Computed Effects of Sequence Changes in a 91-Residue Minibinder Against a Minor Tail Protein

Target sequence (minor tail protein, possibly one domain of it): MDLDMTESLAPKSDQLDAVDLLGGPRTFTIESVSKGNPEQPFNFHLAEFSRVWRPGKSMRRVIVAAWGGKTSAYVGQRVTLYCDPAVQFGGDTVGGTRISHMTGIGKPLKVPLLVKRGKSAIFTVQPLKEAPAPTQAPEPAAWKTKADALQGKTDELRALYMDAQAAGAPQEDLDYIKAQATA
Starting binder sequence: GPATPEVRQRFRELAEQVTDFAWKVQFEGLAMSEEEIQRAKEVSRQAIQLIEEYDVLDSERQAENAAYFLEAFFEHLENIQALQEERRRRQ

Backbone model:
């Protein structure tokens, strides 16, 4: 039985840092967002990591562009984060974690960010095509797949609609099931 | 202590090299050659040494953050080496 001593030797940081991503990009699920401190105002609590993610201002602008300004919309969303090593030697004393992929966007998201003194560049985030990993609700494709399997079975499709509604399925899936049931 | 322009330039060059290695480590770490890993470790160690000896960055906080990253990067490189050695011994 292998034991993992790395947690006992972990850095003294109280948050997810760029160094935690040196092994490669990682995808995280946002469980909640809480108030942080004046320098890093938001704590993102992650299902897959024991410490919080505190995105820097540039990444907060990306998040707002993708999901809007209300943090309740962030719960259940997923992000892929990577280390930007250049940040560690520049003027930015916080951050260095960057977003490469996000759920909740249908096509690449392009956000102008100030990346150098007096210069801006387009920062691009890709849609996260990995199936969402909700703890309880089936993913959107699962509802449509179930509906397709019940083609022509109107009563079963109506029951599926009621189940999906109770489970909080997205309106797109509810509409899809409804269309199958009335065809 | 105070850093000359030459020492500051040397640090910038080392930092750029670390940046390039850190990108490669994230995506290709186990595929890096032994020579590349040894070079990355040497560059990191030299960068740490300059931070410890000279004021190569604009603030003490920047220097602390850079040193923290460099030390973690060096340790990560050693872990990659250990994994590569284990794989060779098992093959």
């Amino acid at each position: 039985m292998d034991l993992d001593m790395t947690e006992s030797l972990a850095p003294k940081s109280d948050q997810l840092d760029a160094v935690d991503l040196l092994g490669g990009p990682r995808t995280f699920t946002i469980e909640s967002v809480s108030k942080g401190n004046p320098e890093q105002p938001f704590n993102f609590h992650l299902a897959e990591f024991s410490r919080v993610w505190r995105p820097g201002k540039s990444m907060r602008r990306v998040i707002v562009a993708a999901w809007g300004g209300k943090t309740s919309a962030y719960v259940g969303q997923r992000v892929t984060l990577y280390c930007d090593p250049a940040v560690q030697f520049g003027g930015d004393t916080v951050g260095g974690t960057r977003i490469s992929h996000m759920t909740g966007i249908g096509k690449p998201l392009k956000v102008p960010l100030l990346v150098k003194r007096g210069k801006s560049a387009i920062f691009t985030v890709q849609p996260l095509k990995e199936a969402p990993a909700p703890t309880q609700a089936p993913e959107p494709a699962a509802w449509k797949t179930k509906a397709d399997a019940l083609q022509g079975k109107t009563d079963e499709l109506r029951a599926l609609y009621m189940d999906a509604q109770a489970a909080g399925a997205p309106q797109e899936d509810l509409d899809y099931i409804k269309a199958q049931a009335t065809a | 202590g105070p850093a000359t322009p030459e020492v500051r330039q040397r640090f910038r060059e080392l930092a750029e090299q670390v940046t390039d290695f850190a990108w490669k480590v994230q995506f290709e770490g186990l595929a890096m050659s032994e020579e590349e890993i040894q070079r990355a470790k040497e560059v990191s160690r030299q960068a740490i040494q300059l931070i410890e000896e000279y004021d190569v960055l604009d603030s003490e906080r920047q220097a602390e953050n850079a040193a923290y990253f460099l030390e973690a990067f060096f340790e990560h490189l050693e872990n990659i080496q250990a994994l590569q050695e284990e794989r060779r011994r098992r093959q």

All structures and binding effects reported here are computed predictions; nothing was measured.

The target site combined a nonpolar patch (Val19, Leu22, Pro85 and Phe89) with the more polar loop Gly90 to Gly95. Tyr82 and Cys83 lay on neighbouring strands, while Arg158, Tyr161, Met162 and Thr182 came from helices. The starting binder met this surface with helices 1 and 3. Binder Phe69 on helix 3 had the broadest contacts, and binder Gln26 on helix 1 made a side-chain hydrogen bond to the backbone of target Cys83. Each step below was compared with the parent sequence, meaning the best design up to that point.

1. Step 1 tested Ala22Trp/Phe69Trp. In the parent sequence, Ala22 on helix 1 rested against target Pro85, and Phe69 on helix 3 touched Val19, Leu22, Cys83, Pro85, Gln88 and Phe89. The pair was predicted to be strongly damaging, and the parent sequence was kept. The model gave no reliable placement for either tryptophan, so new contacts cannot be described. The added bulk may have been too much for a closely packed surface.

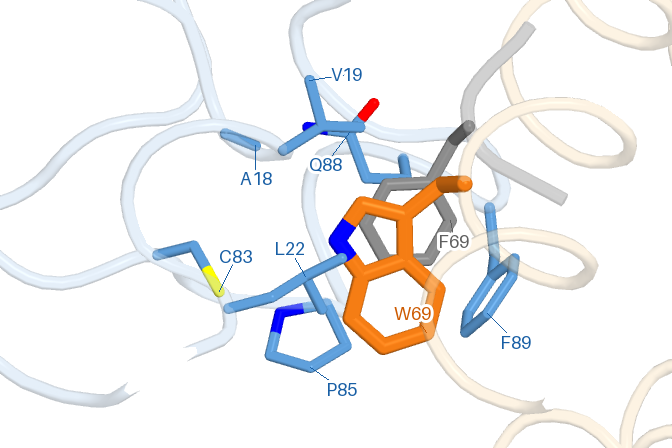
Close-up of Phe69Trp near target Val19, Leu22, Pro85 and Phe89, with the old side chain gray, the new one orange and the target's residues blue. Dashes in these pictures mark polar contacts in a single prediction; the description keeps to bonds found in a majority of the models.

2. Step 2 tested Ala15Thr/Ala22Gln, both on helix 1. Ala15 had touched target Phe89, and Ala22 had touched Pro85. A strongly damaging effect was predicted, so the parent sequence stood. Thr15 kept its Phe89 contact. Gln22 reached Leu22, Cys83 and Pro85 and hydrogen-bonded to the backbone of Leu22, but binder Gln26 lost Leu22 and Cys83, and Phe27 lost Pro25. The larger residue at position 22 possibly displaced its neighbours.

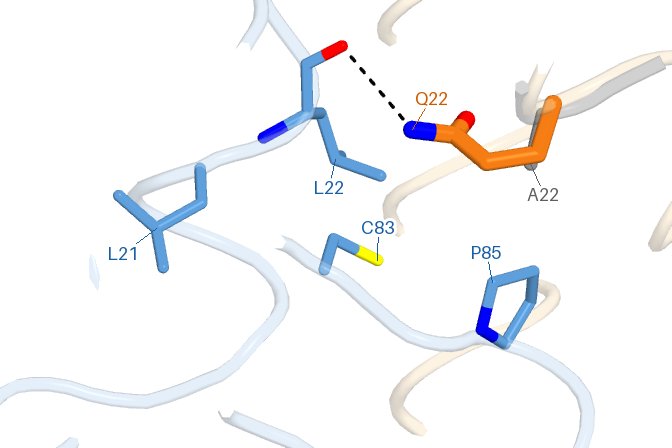
Close-up of Ala22Gln with target Leu21, Leu22, Cys83 and Pro85, the old binder laid onto the new pose.

3. Step 3 tested Trp23Val/His76Leu. Trp23 on helix 1 had covered target Tyr82 and Pro85, and His76 on helix 3 had touched Leu22. This combination, too, was predicted to be strongly damaging and was not carried forward. Val23 kept Pro85 but lost Tyr82, whereas Leu76 still met Leu22. Loss of the large aromatic surface at position 23 is a plausible contributor.

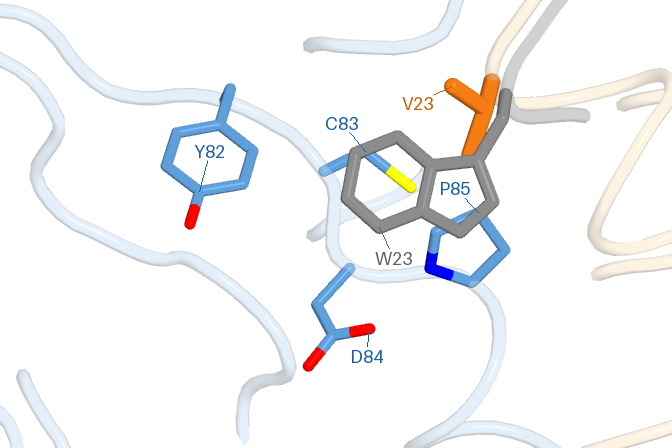
Close-up of Trp23Val with target Tyr82, Cys83, Asp84 and Pro85.

4. Step 4 tested Trp23Phe/Glu28Gln on helix 1. Trp23 had touched target Tyr82 and Pro85, while Glu28 had no steady contact. The double change was predicted to be advantageous and became the new parent sequence. Phe23 kept both contacts and added Arg158, and Gln28 now met Thr182. A neutral amide may suit Thr182 better than a carboxylate, but the two changes were not separated.

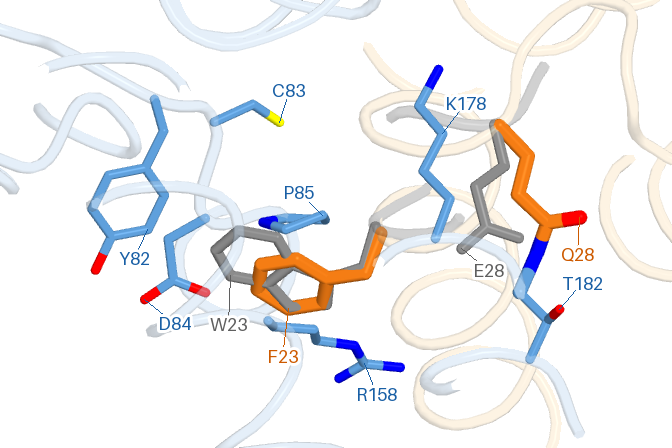
Close-up of Trp23Phe/Glu28Gln with target Tyr82, Pro85, Arg158 and Thr182, the old binder laid onto the new pose.

5. Step 5 tested Phe23Pro/Phe69Val. Phe23 had touched target Tyr82, Pro85 and Arg158, and Phe69 had spanned Val19, Leu22, Cys83, Pro85, Gln88 and Phe89. Predicted to be strongly damaging, the pair was dropped. Neither new residue could be placed reliably. Proline disfavours the interior of a helix, which may have disturbed helix 1, although the loss of the ring at position 69 cannot be excluded.

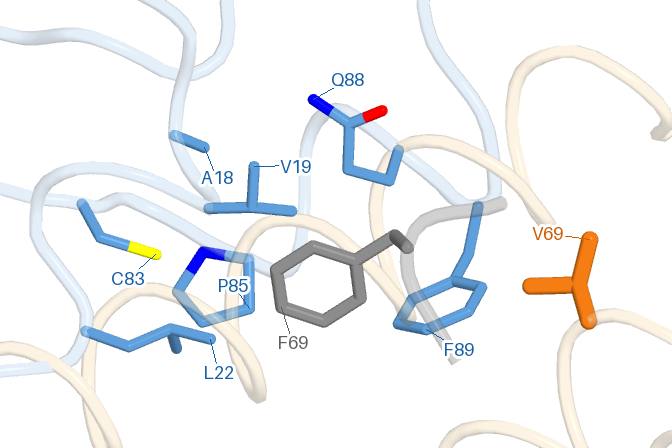
Close-up of Phe69Val with target Val19, Leu22, Pro85 and Phe89, the variant laid onto the earlier design's pose.

6. Step 6 tested Gln26Tyr/Ala72Ile. Gln26 had touched target Leu22, Gly24 and Cys83 and hydrogen-bonded to the Cys83 backbone; Ala72 on helix 3 had touched Val19. The outcome was predicted to be strongly damaging, leaving the parent sequence unchanged. No dependable pose emerged to show new contacts. Both replacements were bulkier, so crowding is one possible explanation.

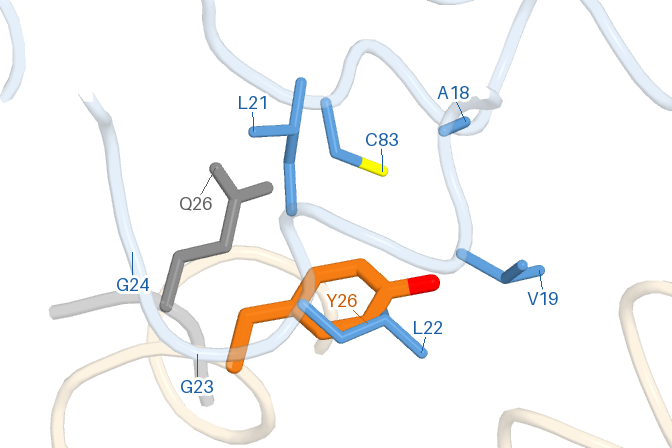
Close-up of Gln26Tyr with target Leu22, Gly23, Gly24 and Cys83, the variant laid onto the earlier design's pose.

7. Step 7 tested Phe69Met/Phe73Leu on helix 3. Phe69 had its broad contacts from target Val19 to Phe89, and Phe73 had touched Leu22. Together the changes were predicted to be strongly damaging and were rejected. The placement was again too uncertain to read contacts from. Both substitutions stayed nonpolar but removed an aromatic ring, suggesting that greasiness alone may not be enough here.

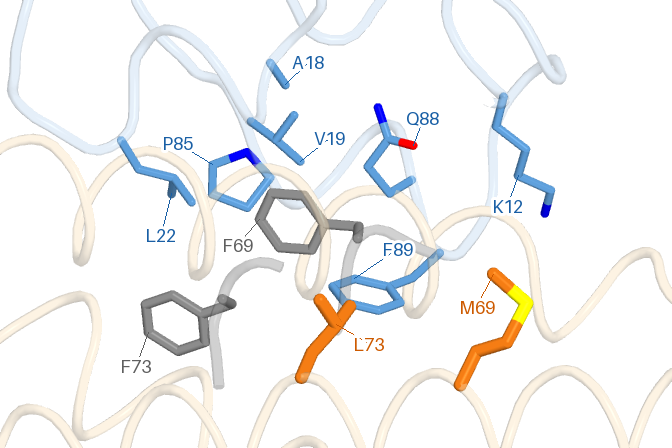
Close-up of Phe69Met/Phe73Leu with target Val19, Leu22, Pro85 and Phe89, the variant laid onto the earlier design's pose.

8. Step 8 tested Gln26Arg/Glu64Met. Gln26 had held target Leu22, Gly24 and Cys83, including the Cys83 backbone hydrogen bond, whereas Glu64 on helix 3 had no steady contact. The prediction was strongly damaging, and the parent sequence remained in place. The variant had no trustworthy pose. Arginine's greater length and positive charge may not have suited the space occupied by glutamine.

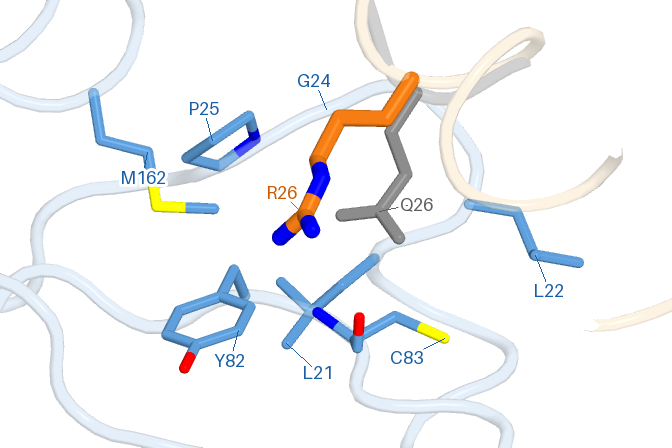
Close-up of Gln26Arg with target Leu22, Gly24, Pro25 and Cys83, the variant laid onto the earlier design's pose.

9. Step 9 tested Leu57Met/Asn65Lys. Leu57, in a loop, had only grazed target Phe89, and Asn65 on helix 3 had made slight contact with Gln88 and Thr93. The pair was predicted to be advantageous and was carried forward. Met57 now rested firmly against Phe89. Lys65 contacted Gln88, Thr93 and Val94 and hydrogen-bonded to the backbone of Val94 and Gly95, probably helped by its longer side chain. Individual contributions were not resolved.

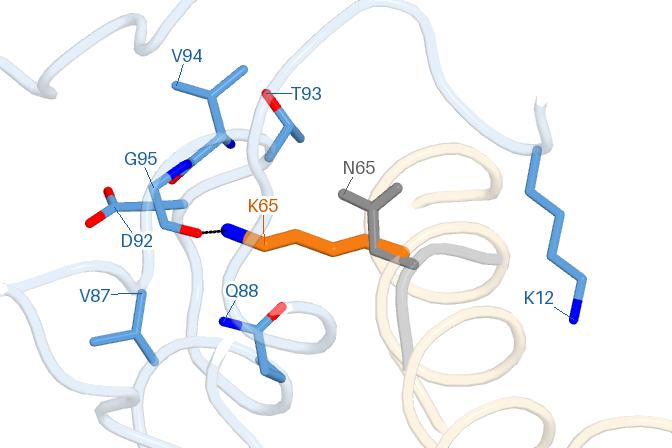
Close-up of Asn65Lys with target Gln88, Thr93, Val94 and Gly95.

10. Step 10 tested Ala22Phe/Arg61Asn. Ala22 had touched target Pro85; Arg61 on helix 3 had formed a salt bridge with Glu39 and touched Thr93. The change was predicted to be strongly damaging and was discarded. Phe22 gained Leu22 and Cys83, but Asn61 had no steady contact and the whole pose shifted. Binder Thr19, Phe23 and Gln26 each lost a contact. Neutral asparagine could not replace arginine's charge pairing, which may have contributed.

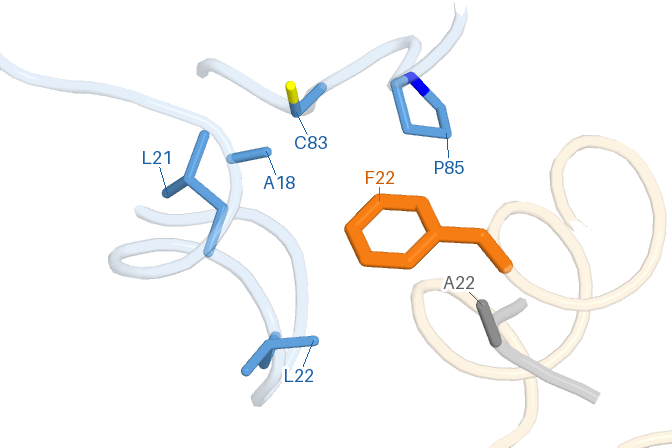
Close-up of Ala22Phe with target Leu21, Leu22, Cys83 and Pro85.

11. Step 11 tested Gln28Glu/Lys65Ser. Gln28 had hydrogen-bonded to target Thr182, and Lys65 had touched Gln88, Thr93 and Val94 while bonding to the backbone of Val94 and Gly95. The result was predicted to be strongly damaging, so neither change was kept. Glu28 had no steady contact, Ser65 retained only faint ones to Gln88 and Thr93, and Arg61 lost its salt bridge with Glu39. Serine was probably too short to replace lysine's reach.

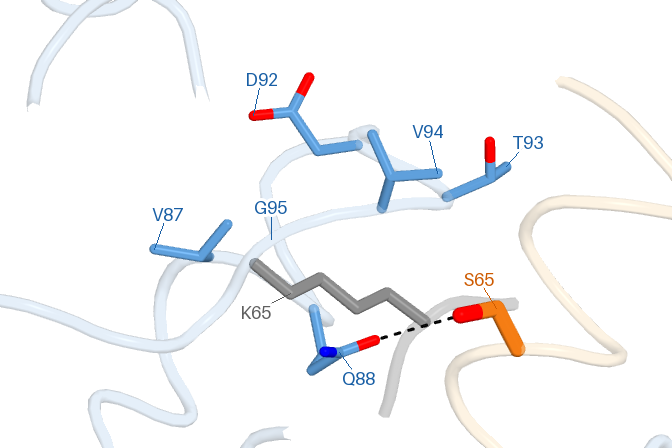
Close-up of Lys65Ser with target Gln88, Thr93, Val94 and Gly95.

12. Step 12 tested Ala31Val/Leu70Val. Ala31, in a loop, had no steady target contact, and Leu70 on helix 3 had touched Phe89. The pair was predicted to be tolerated, with about the same standing as the parent sequence, which was retained. Val31 remained without a steady contact and Val70 still met Phe89. The similar nonpolar character of leucine and valine probably explains the small effect.

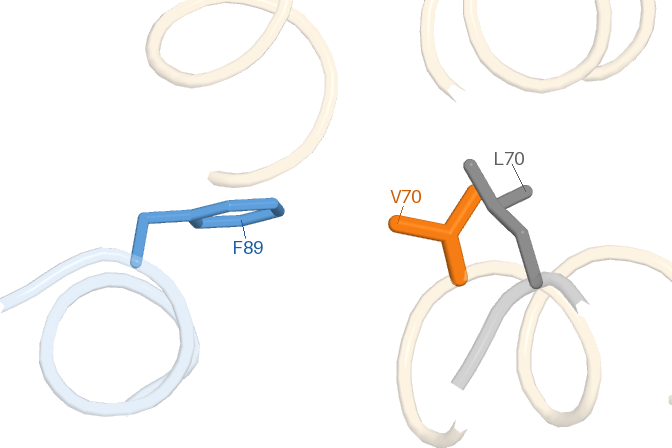
Close-up of Leu70Val with target Phe89.

13. Step 13 tested Thr19Tyr/Met32Tyr. Thr19 on helix 1 had touched target Pro85 and Ala86, while Met32, in a loop, had no steady contact. Strong damage was predicted, and the parent sequence was kept. Tyr19 added Phe89, and Tyr32 gained nothing steady. The pose shifted, however, costing Val18 its Phe89 contact and Arg61 its contacts with Glu39 and Thr93. The bulk of Tyr19 may have forced this movement.

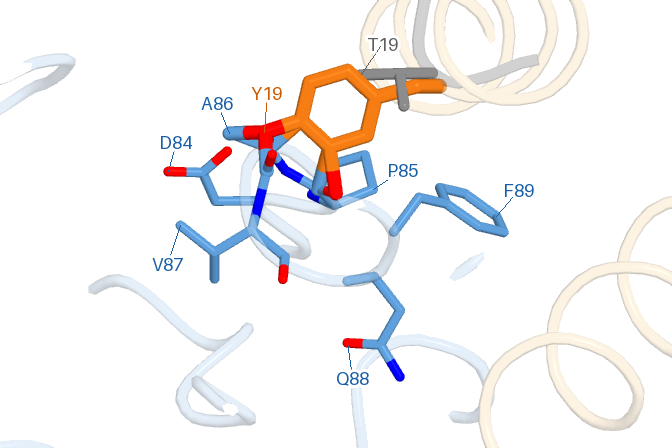
Close-up of Thr19Tyr with target Pro85, Ala86 and Phe89, the old binder laid onto the new pose.

14. Step 14 tested Thr19Ile/Phe23Trp on helix 1. Thr19 had touched target Pro85 and Ala86, and Phe23 had touched Tyr82, Pro85 and Arg158. The combination was predicted to be advantageous and became the parent sequence. Ile19 added Phe89 and Trp23 added Asp84, while binder Lys65 gained a bond to the Asp92 backbone and Tyr68 one to Asp17. More nonpolar surface at position 19 may have helped, though credit cannot be divided.

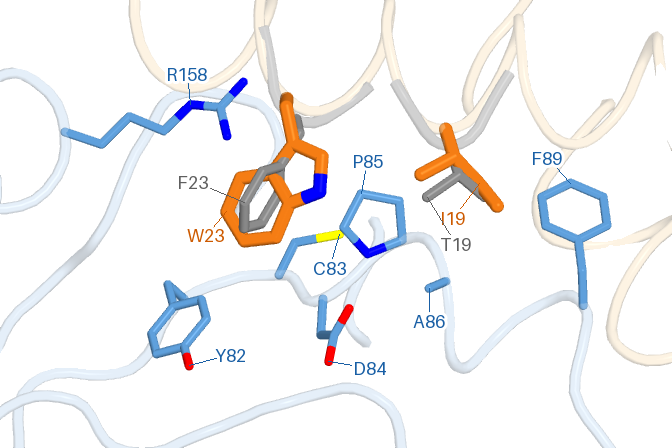
Close-up of Thr19Ile/Phe23Trp with target Tyr82, Asp84, Pro85, Phe89 and Arg158.

15. Step 15 tested Gln26His/Lys65Ile. Gln26 had touched target Gly24 and Cys83 and bonded to the Cys83 backbone; Lys65 had bonded to the backbone of Asp92, Val94 and Gly95. The pair was predicted to be strongly damaging and was not adopted. His26 met only Pro25, and Ile65 only Gln88. Isoleucine's side chain cannot hydrogen-bond, a likely reason for the lost loop contacts.

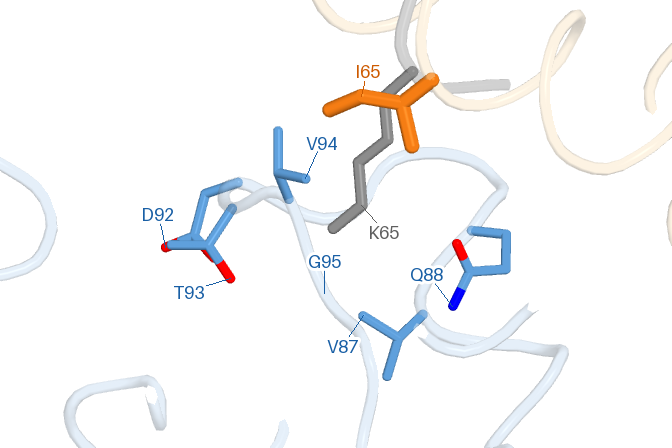
Close-up of Lys65Ile with target Gln88, Asp92, Thr93, Val94 and Gly95.

16. Step 16 tested Met57Tyr/His76Val. Met57 had rested on target Phe89, and His76 had touched Leu22. The changes were predicted to be damaging, though less severely than many others, and the parent sequence stayed. Tyr57 made only marginal contact with Gln88 and Phe89, Val76 kept Leu22, and Lys65 lost its Val94 contacts. The stiffer, bulkier tyrosine possibly fitted less well than flexible methionine.

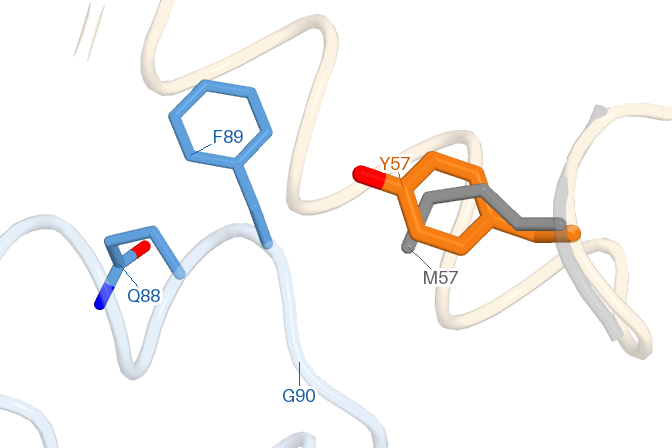
Close-up of Met57Tyr with target Gln88, Phe89 and Gly90, the old binder laid onto the new pose.

17. Step 17 tested Ala22Val/Phe27Gln on helix 1. Ala22 had touched target Pro85, and Phe27 had touched Pro25, Arg158, Tyr161 and Met162. The pair was predicted to be damaging and was set aside. Val22 kept Pro85, but Gln27 had no steady contact, and Arg61 and Lys65 both lost Thr93. Replacing an aromatic residue with a polar one probably weakened this nonpolar contact area.

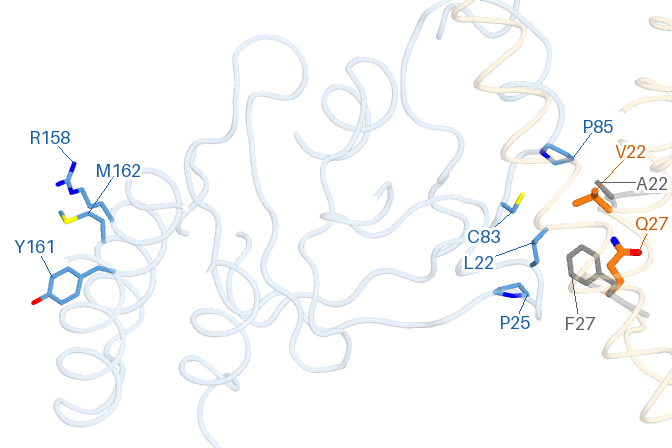
Close-up of Ala22Val/Phe27Gln with target Pro25, Pro85, Arg158, Tyr161 and Met162.

The best design overall was the parent sequence established in step 14. It was predicted to be strongly advantageous relative to the start, from which it differed by Thr19Ile, Glu28Gln, Leu57Met and Asn65Lys; position 23 had returned to tryptophan.

Final binder sequence: GPATPEVRQRFRELAEQVIDFAWKVQFQGLAMSEEEIQRAKEVSRQAIQLIEEYDVMDSERQAEKAAYFLEAFFEHLENIQALQEERRRRQ

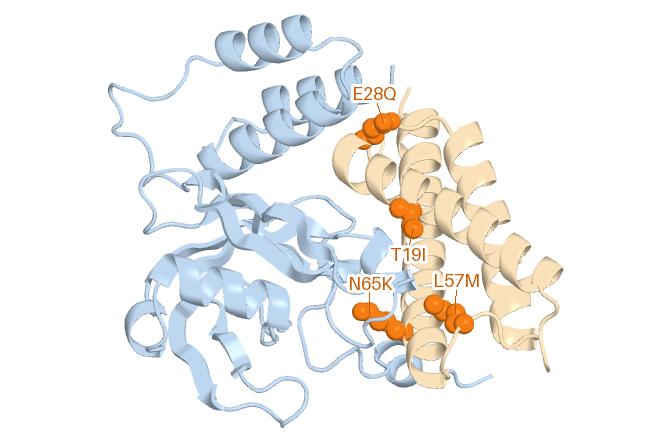
The whole final complex, with the target pale blue, the binder pale orange and the side chains that differ from the start shown as orange spheres.

For this target, the predictions favored a nonpolar core bordered by a few specific polar contacts. At binder position 69, phenylalanine joined Val19, Leu22, Pro85 and Phe89; tryptophan, valine and methionine all appeared in strongly damaging pairs. Position 23 favored a large aromatic residue against Tyr82 and Pro85, with both phenylalanine and tryptophan appearing in advantageous pairs. Phenylalanine was also favored at position 27. Position 22 appeared to want small alanine, since every larger residue tried there was in a damaging pair. Isoleucine at position 19 and methionine at position 57 suited the surface around Phe89, whereas tyrosine at either did not.

Among the polar positions, glutamine at 26 was favored for the Cys83 backbone, lysine at 65 for the backbone of the Asp92 to Gly95 loop, and glutamine at 28 for Thr182. Arginine at 61 offered charge pairing with Glu39. The predictions advised against bulky additions at tightly packed positions, proline within helix 1, and short or nonpolar replacements for Lys65. Because every step combined two changes, these position-by-position lessons remain inferences; the effect of changing His76, for example, was never isolated.